Interviewer: What surface does the binder cover on this target, the fructose-specific phosphotransferase enzyme IIB component from Syntrophaceae?

Designer: Mostly a hydrophobic helical face, bordered by loops that carry charged side chains. The structures and binding effects here are model predictions, and experiments might show otherwise.

Interviewer: The target sequence, possibly one domain of the protein, is MNVVLVRVDNRLIHGQILEAWVPFLQAEGIVVADDGVASDFFRETVIRMAVPREIEVIVCSVADLSKNFPGAQSEGPRSIVLFGDAGAALRAHQGGFRFERLNLGNIYSEECVVSCTPSVQLDRKELDDVLSLLRAGVAIDLRRVPTDNPPDLQSILRKVGAGEEKRL

The starting design, a 66-residue minibinder, is MRTREEYIRRALELFREFLRTGDEETLEELARLFIEADEDPDDLWEAMREHFADNREAFESALRRR

How do they meet?

Designer: The binder's second and third helices lie across the target's Phe41, Phe42, Thr45, Val46, Met49 and Ala50, with its Arg11, Arg43 and Arg53 around the edges. Each candidate is compared with the baseline, the best design so far.

Interviewer: What happens with phenylalanine in place of the binder's Leu63?

Designer: It comes out behind in the prediction. Leucine, in the third helix, rests against the target's Phe41 and Thr45, while phenylalanine keeps only Thr45. The rigid ring probably fits this spot less well.

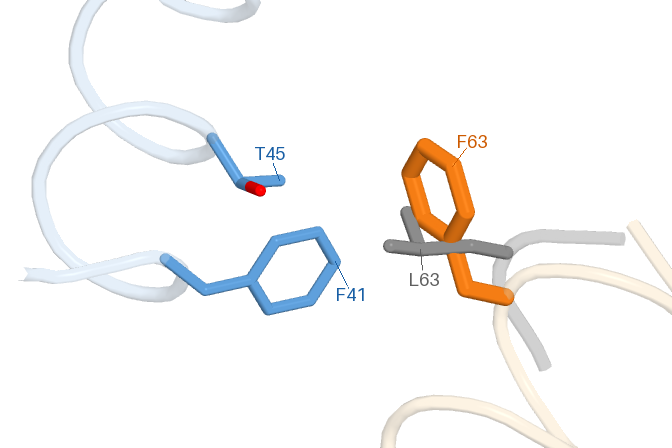
Phenylalanine in place of binder Leu63 beside target Phe41 and Thr45, with the old side chain gray, the new one orange and target residues blue. Dashes in these pictures mark polar contacts in a single prediction; the text goes by what most predictions agree on, which may be fewer bonds.

Interviewer: And lysine in place of Ala31, tryptophan in place of Phe34 and phenylalanine in place of Arg66, together?

Designer: Predicted binding is much weaker, with no reliable placement of the binder. In the baseline, Ala31 nestles against the target's Val46, Met49 and Ala50, Phe34 meets its Phe42 and Val46, and Arg66 grazes its Met49. Crowding is plausible, but no single swap can be blamed.

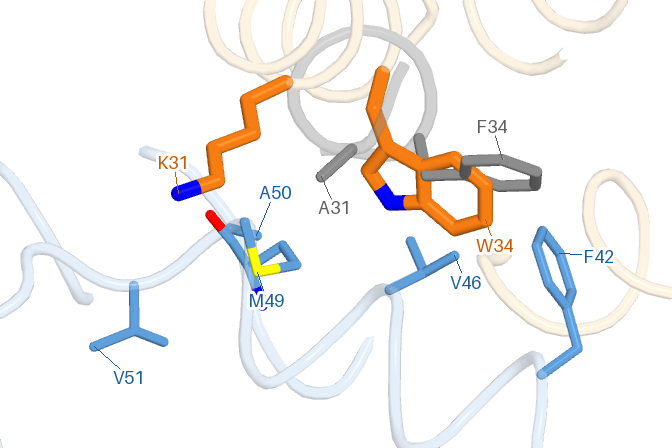
Lysine in place of binder Ala31 and tryptophan in place of Phe34, overlaid on the earlier pose near target Phe42, Val46, Met49 and Ala50.

Interviewer: What about asparagine in place of Leu63?

Designer: That candidate comes out far behind in the prediction and has no dependable pose. Asparagine is close to leucine in size but polar, so packing against the target's Phe41 and Thr45 likely needs a nonpolar side chain.

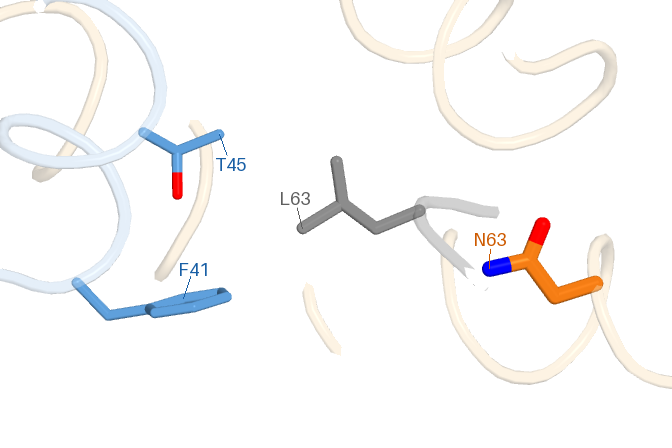
Asparagine in place of binder Leu63, overlaid on the earlier pose beside target Phe41 and Thr45.

Interviewer: How does glutamine in place of Glu60 fare?

Designer: Predicted binding is weaker. Glutamate, in the third helix, lies against the target's Phe41, which glutamine only brushes. Their shapes are similar, so the lost charge may matter, though the contacts don't show how.

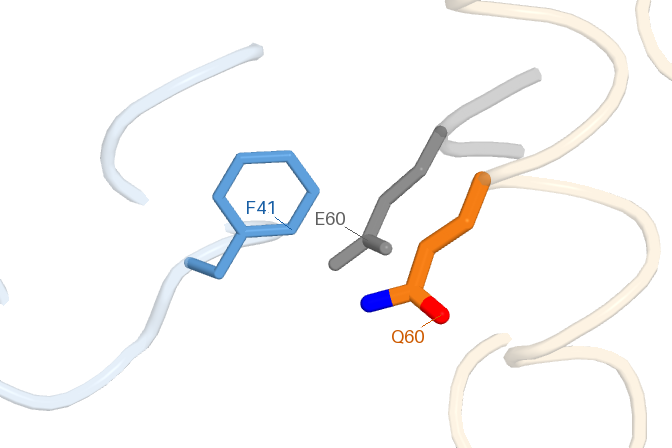
Glutamine in place of binder Glu60 near target Phe41.

Interviewer: And lysine in place of Leu27, in the second helix?

Designer: It comes out behind in the prediction, and its position on the target is uncertain. Leucine makes a hydrophobic contact with the target's Met49, for which a flexible, charged side chain is probably a poor substitute.

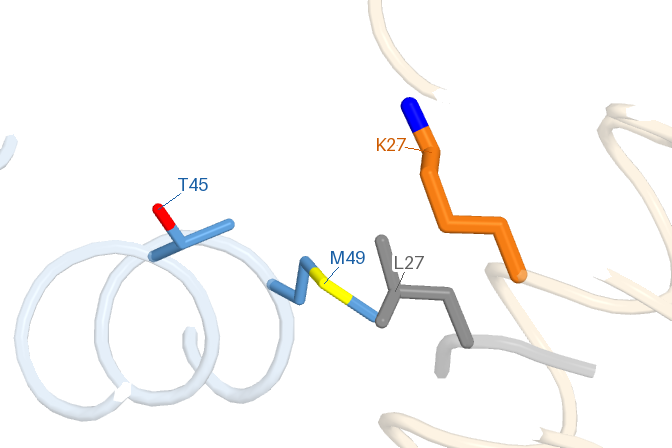
Lysine in place of binder Leu27 near target Thr45 and Met49.

Interviewer: What does valine in place of Leu63 do?

Designer: Predicted binding is about the same, so leucine stays. Valine still reaches the target's Phe41 and Thr45. Alongside phenylalanine and asparagine, that suggests the position suits a modest aliphatic side chain.

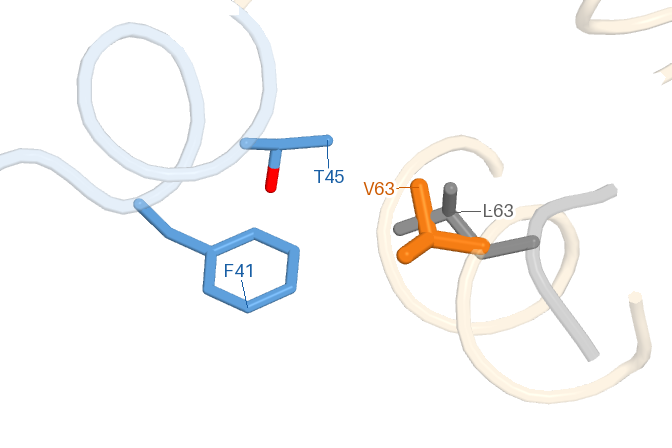
Valine in place of binder Leu63 beside target Phe41 and Thr45.

Interviewer: And glutamate in place of Ala58?

Designer: The prediction puts it roughly level, and the swap isn't kept. Neither side chain at this third-helix position has a lasting contact with the target.

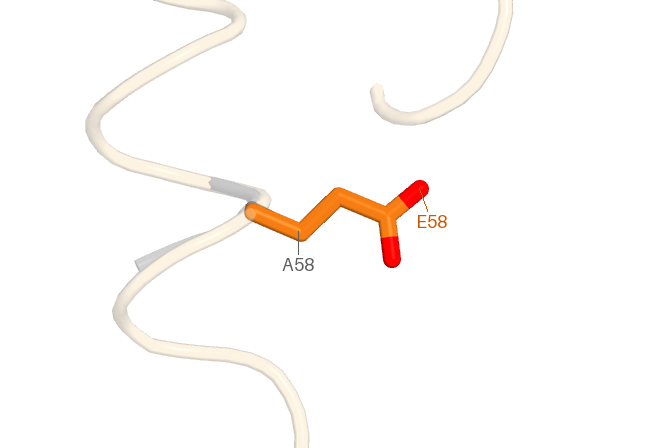
Glutamate in place of binder Ala58, with no target residue close enough to draw.

Interviewer: What about glutamate in place of the binder's Pro41?

Designer: This comes out ahead in the prediction and becomes the baseline. Proline, early in the third helix, leans on the target's Arg11, while glutamate only grazes it. Elsewhere, the binder's Asp38 gains a backbone hydrogen bond with Arg11, and its Phe15 meets the target's Phe42. The benefit may come from that resettling, or from negative charge near an arginine.

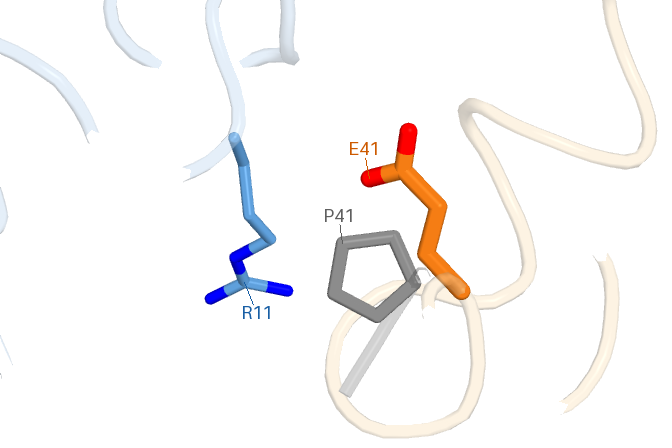
Glutamate in place of binder Pro41 near target Arg11.

Interviewer: Take serine in place of Glu24, leucine in place of Ala31 and aspartate in place of Glu39. What follows?

Designer: Much weaker predicted binding, and no trustworthy pose. Serine cannot reproduce Glu24's salt bridge to the target's Arg53 and offers less to its Met49. Leucine adds bulk at Ala31's close contact, while Glu39, in a loop, only skims the target's Arg11. Their effects can't be separated.

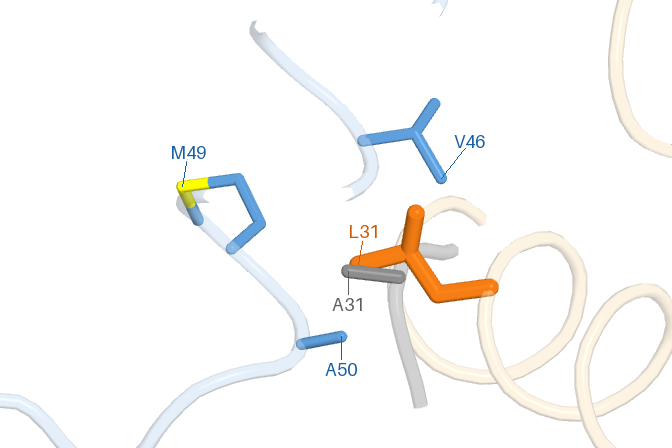
Leucine in place of binder Ala31 near target Val46, Met49 and Ala50.

Interviewer: And glutamine in place of Ala31, alone?

Designer: It falls far behind in the prediction, with no settled pose. Alanine's methyl group fits against the target's Val46, Met49 and Ala50, probably leaving little room for more. That would also fit the candidates carrying lysine or leucine here, although they had other swaps.

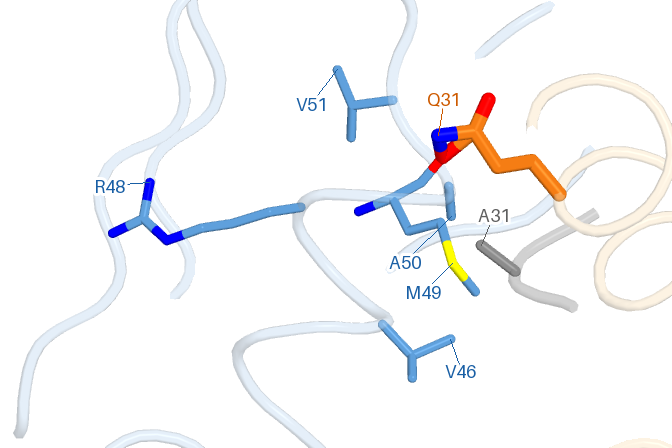
Glutamine in place of binder Ala31 near target Val46, Arg48, Met49, Ala50 and Val51.

Interviewer: How about tryptophan in place of Leu27?

Designer: Predicted binding is far weaker, and the binder cannot be placed with confidence. Tryptophan is hydrophobic but may be too bulky beside the target's Met49. With lysine also behind, this position seems to need both leucine's size and its nonpolar character.

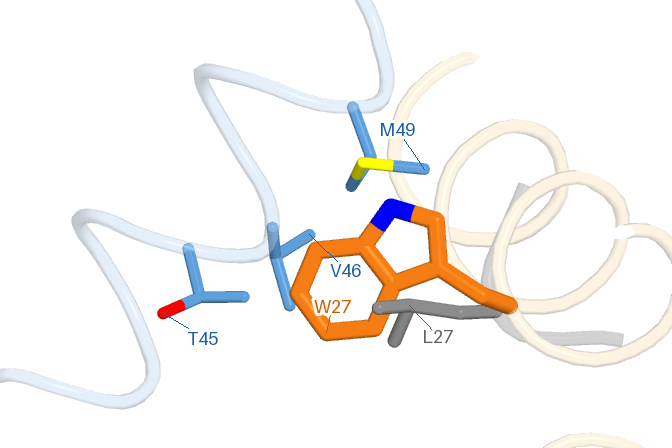
Tryptophan in place of binder Leu27, overlaid on the earlier pose near target Thr45, Val46 and Met49.

Interviewer: And phenylalanine in place of Leu30?

Designer: Predicted binding is stronger, and the swap is carried forward. In the current baseline, this second-helix leucine hardly reaches the target's Phe42. Phenylalanine sits against it, plausibly filling spare room with an aromatic contact. The binder's Phe15 loses its contact with Phe42, while its Arg49 gains a salt bridge to the target's Asp40.

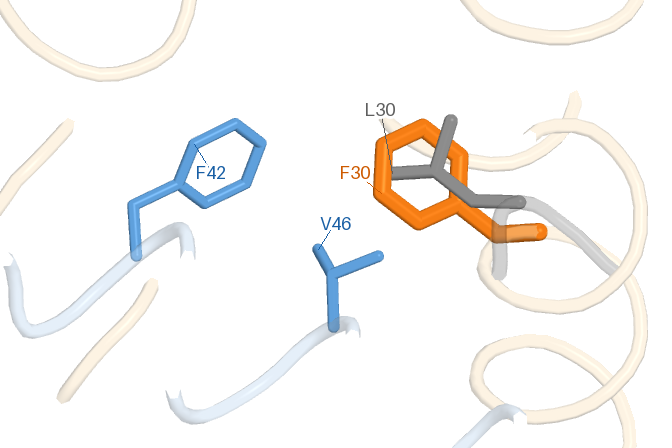
Phenylalanine in place of binder Leu30 beside target Phe42 and Val46.

Interviewer: What happens with arginine in place of Glu28?

Designer: It comes out ahead in the prediction and joins the baseline. Glutamate touches the target's Met49 and forms a salt bridge with its Arg53. Arginine lies against both and hydrogen-bonds to the target's backbone at Met49 and Val51. That brings like charges together, but the binder's Glu25 picks up a salt bridge to Arg53. Those gains probably outweigh the repulsion.

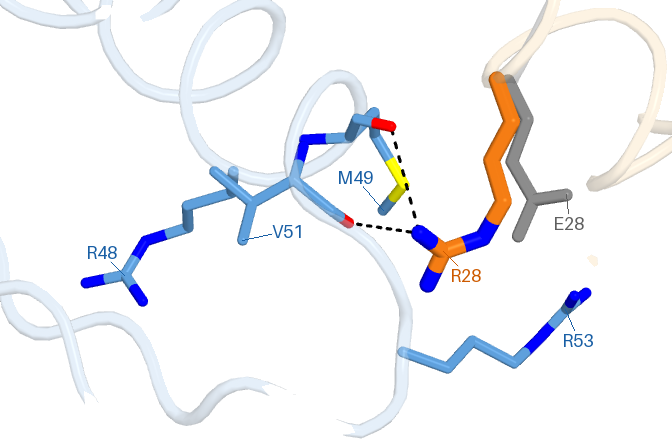
Arginine in place of binder Glu28 near target Arg48, Met49, Val51 and Arg53.

Interviewer: What about valine in place of Ile35, tyrosine in place of Trp45 and tyrosine in place of Phe52?

Designer: Together they give stronger predicted binding, and all three are kept. Ile35 contacts the target's Ile13, His14, Leu18 and Ala50, which valine only brushes. In the third helix, Tyr45 retains tryptophan's contacts with the target's Phe42, Arg43 and Val46, and Tyr52 stays on Phe42. The binder's Phe59 loses the target's Phe41. These contacts don't explain the gain, and no one swap can take credit.

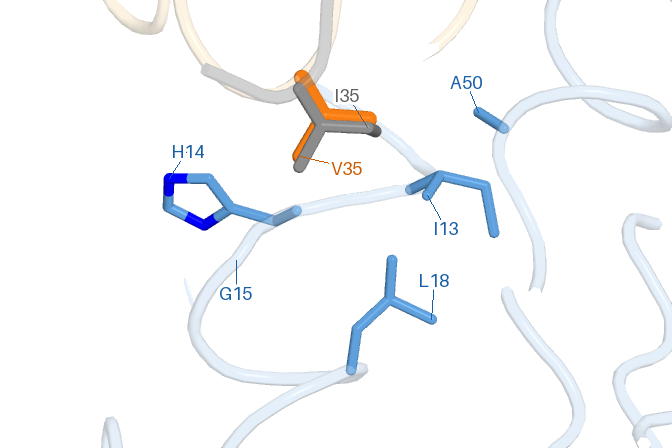
Valine in place of binder Ile35 near target Ile13, His14, Gly15, Leu18 and Ala50.

Interviewer: And tyrosine in place of the binder's Arg49?

Designer: The prediction is essentially unchanged, so arginine stays. Its salt bridge to the target's Asp40 gives way to a hydrogen bond and packing against Asp40 and Phe42, while the binder's Tyr45 loses Phe42. The gains and losses seem to cancel.

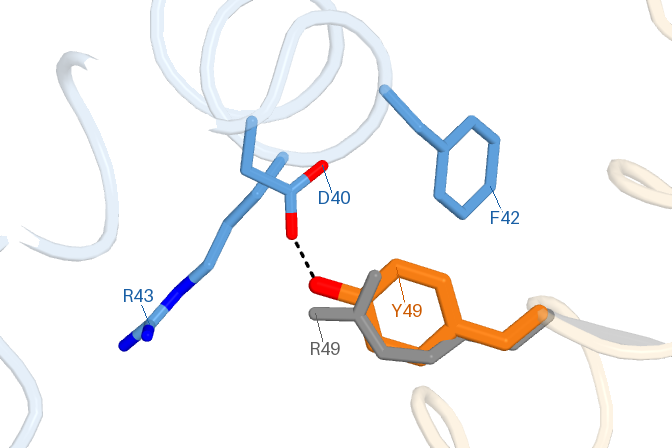
Tyrosine in place of binder Arg49 near target Asp40, Phe42 and Arg43.

Interviewer: How does tryptophan in place of Arg49 compare?

Designer: Predicted binding is about level with the baseline, which stays as it is. Tryptophan trades the salt bridge for contact with the target's Phe42, and the binder's Asp38 loses a hydrogen bond to the target's His14. Aromatic packing can apparently stand in for the charge pair here.

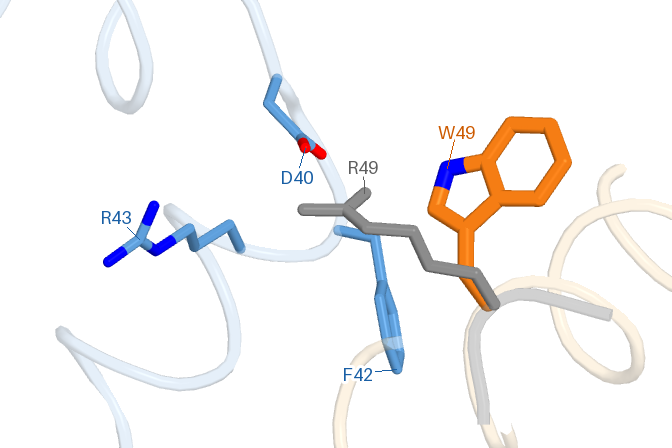
Tryptophan in place of binder Arg49 near target Asp40, Phe42 and Arg43.

Interviewer: What of tyrosine in place of Phe30, histidine in place of Arg32 and leucine in place of Met48?

Designer: That candidate comes out far behind in the prediction. Tyr30 still meets the target's Phe42, and His32 packs against its Ala50 and hydrogen-bonds to that backbone, where arginine had only a glancing contact. But Leu48 mostly gives up methionine's contact with Phe42, and the binder's Phe59 loses it too. Looser packing or a buried tyrosine hydroxyl could be responsible, though neither is isolated.

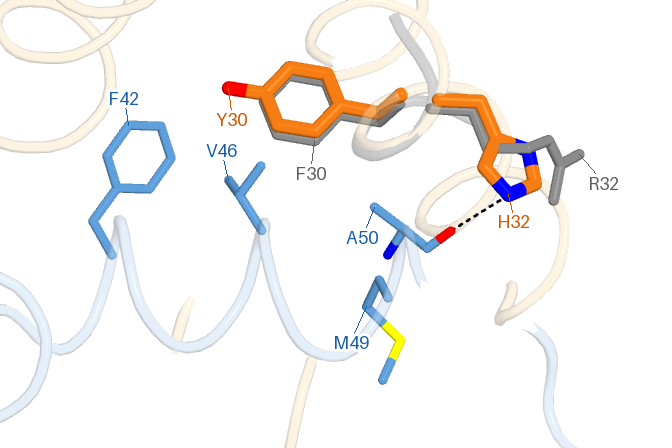
Tyrosine in place of binder Phe30 and histidine in place of Arg32 near target Phe42, Val46, Met49 and Ala50.

Interviewer: And proline in place of Arg56, alanine in place of Arg65 and leucine in place of Arg66?

Designer: Predicted binding is weaker. Binder positions 56 and 65 have no stable target contact before or after. Leu66 settles against the target's Met49, which arginine only grazed, but the binder's Leu63 loses the target's Thr45. Proline may disturb the third helix, though the swaps can't be judged individually.

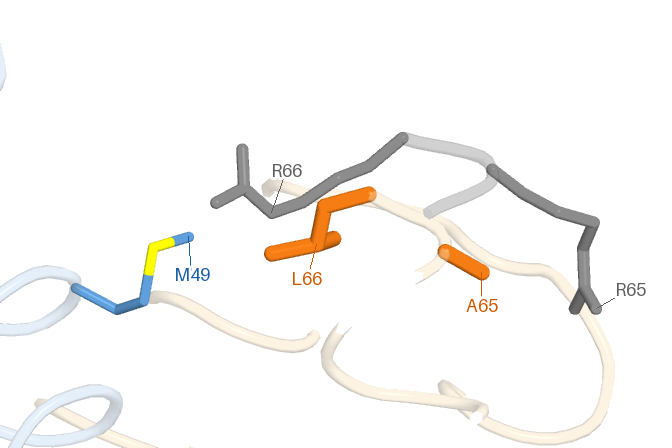
Leucine in place of binder Arg66 and alanine in place of Arg65 near target Met49.

Interviewer: Which design is best overall?

Designer: The one carrying Arg28, Phe30, Val35, Glu41, Tyr45 and Tyr52. Its predicted binding is much stronger than the starting design's, and its interface is modelled with confidence. Glu41 now forms a salt bridge with the target's Arg11.

Its sequence is MRTREEYIRRALELFREFLRTGDEETLREFARLFVEADEDEDDLYEAMREHYADNREAFESALRRR

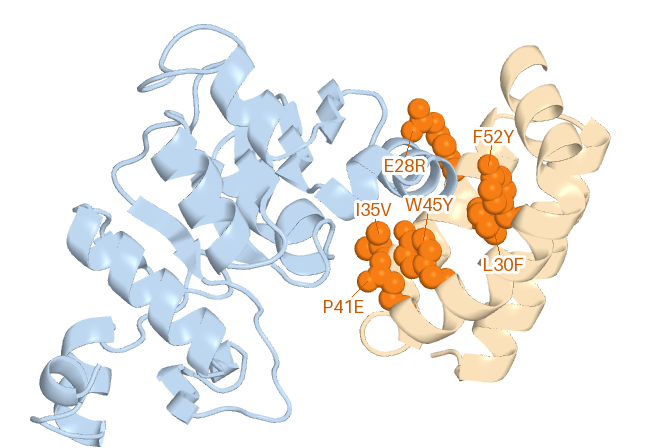
The whole final complex, with the target pale blue, the binder pale orange and side chains that differ from the start as orange spheres.

Interviewer: So what does this target want from a binder?

Designer: The predictions favor a closely fitted hydrophobic center. Around the target's Phe42, that means the binder's Phe30, Tyr45, Met48, Tyr52 and Phe59. Along the target's Val46, Met49 and Ala50, it means a small Ala31, flanked by Leu27 and Phe34. Against the target's Phe41 and Thr45, leucine or valine suits binder position 63, with glutamate retained at 60.

At the rim, they favor acidic binder residues facing the target's arginines: Glu24 and Glu25 for Arg53, and Glu41 and Asp42 for Arg11. The binder's Arg28 supplies hydrogen bonds to the target's backbone, while its position 49 accepts arginine, tyrosine or tryptophan.

The predictions argue against enlarging the binder's Ala31, putting charge or a bulky ring at position 27, and putting a polar or aromatic side chain at position 63.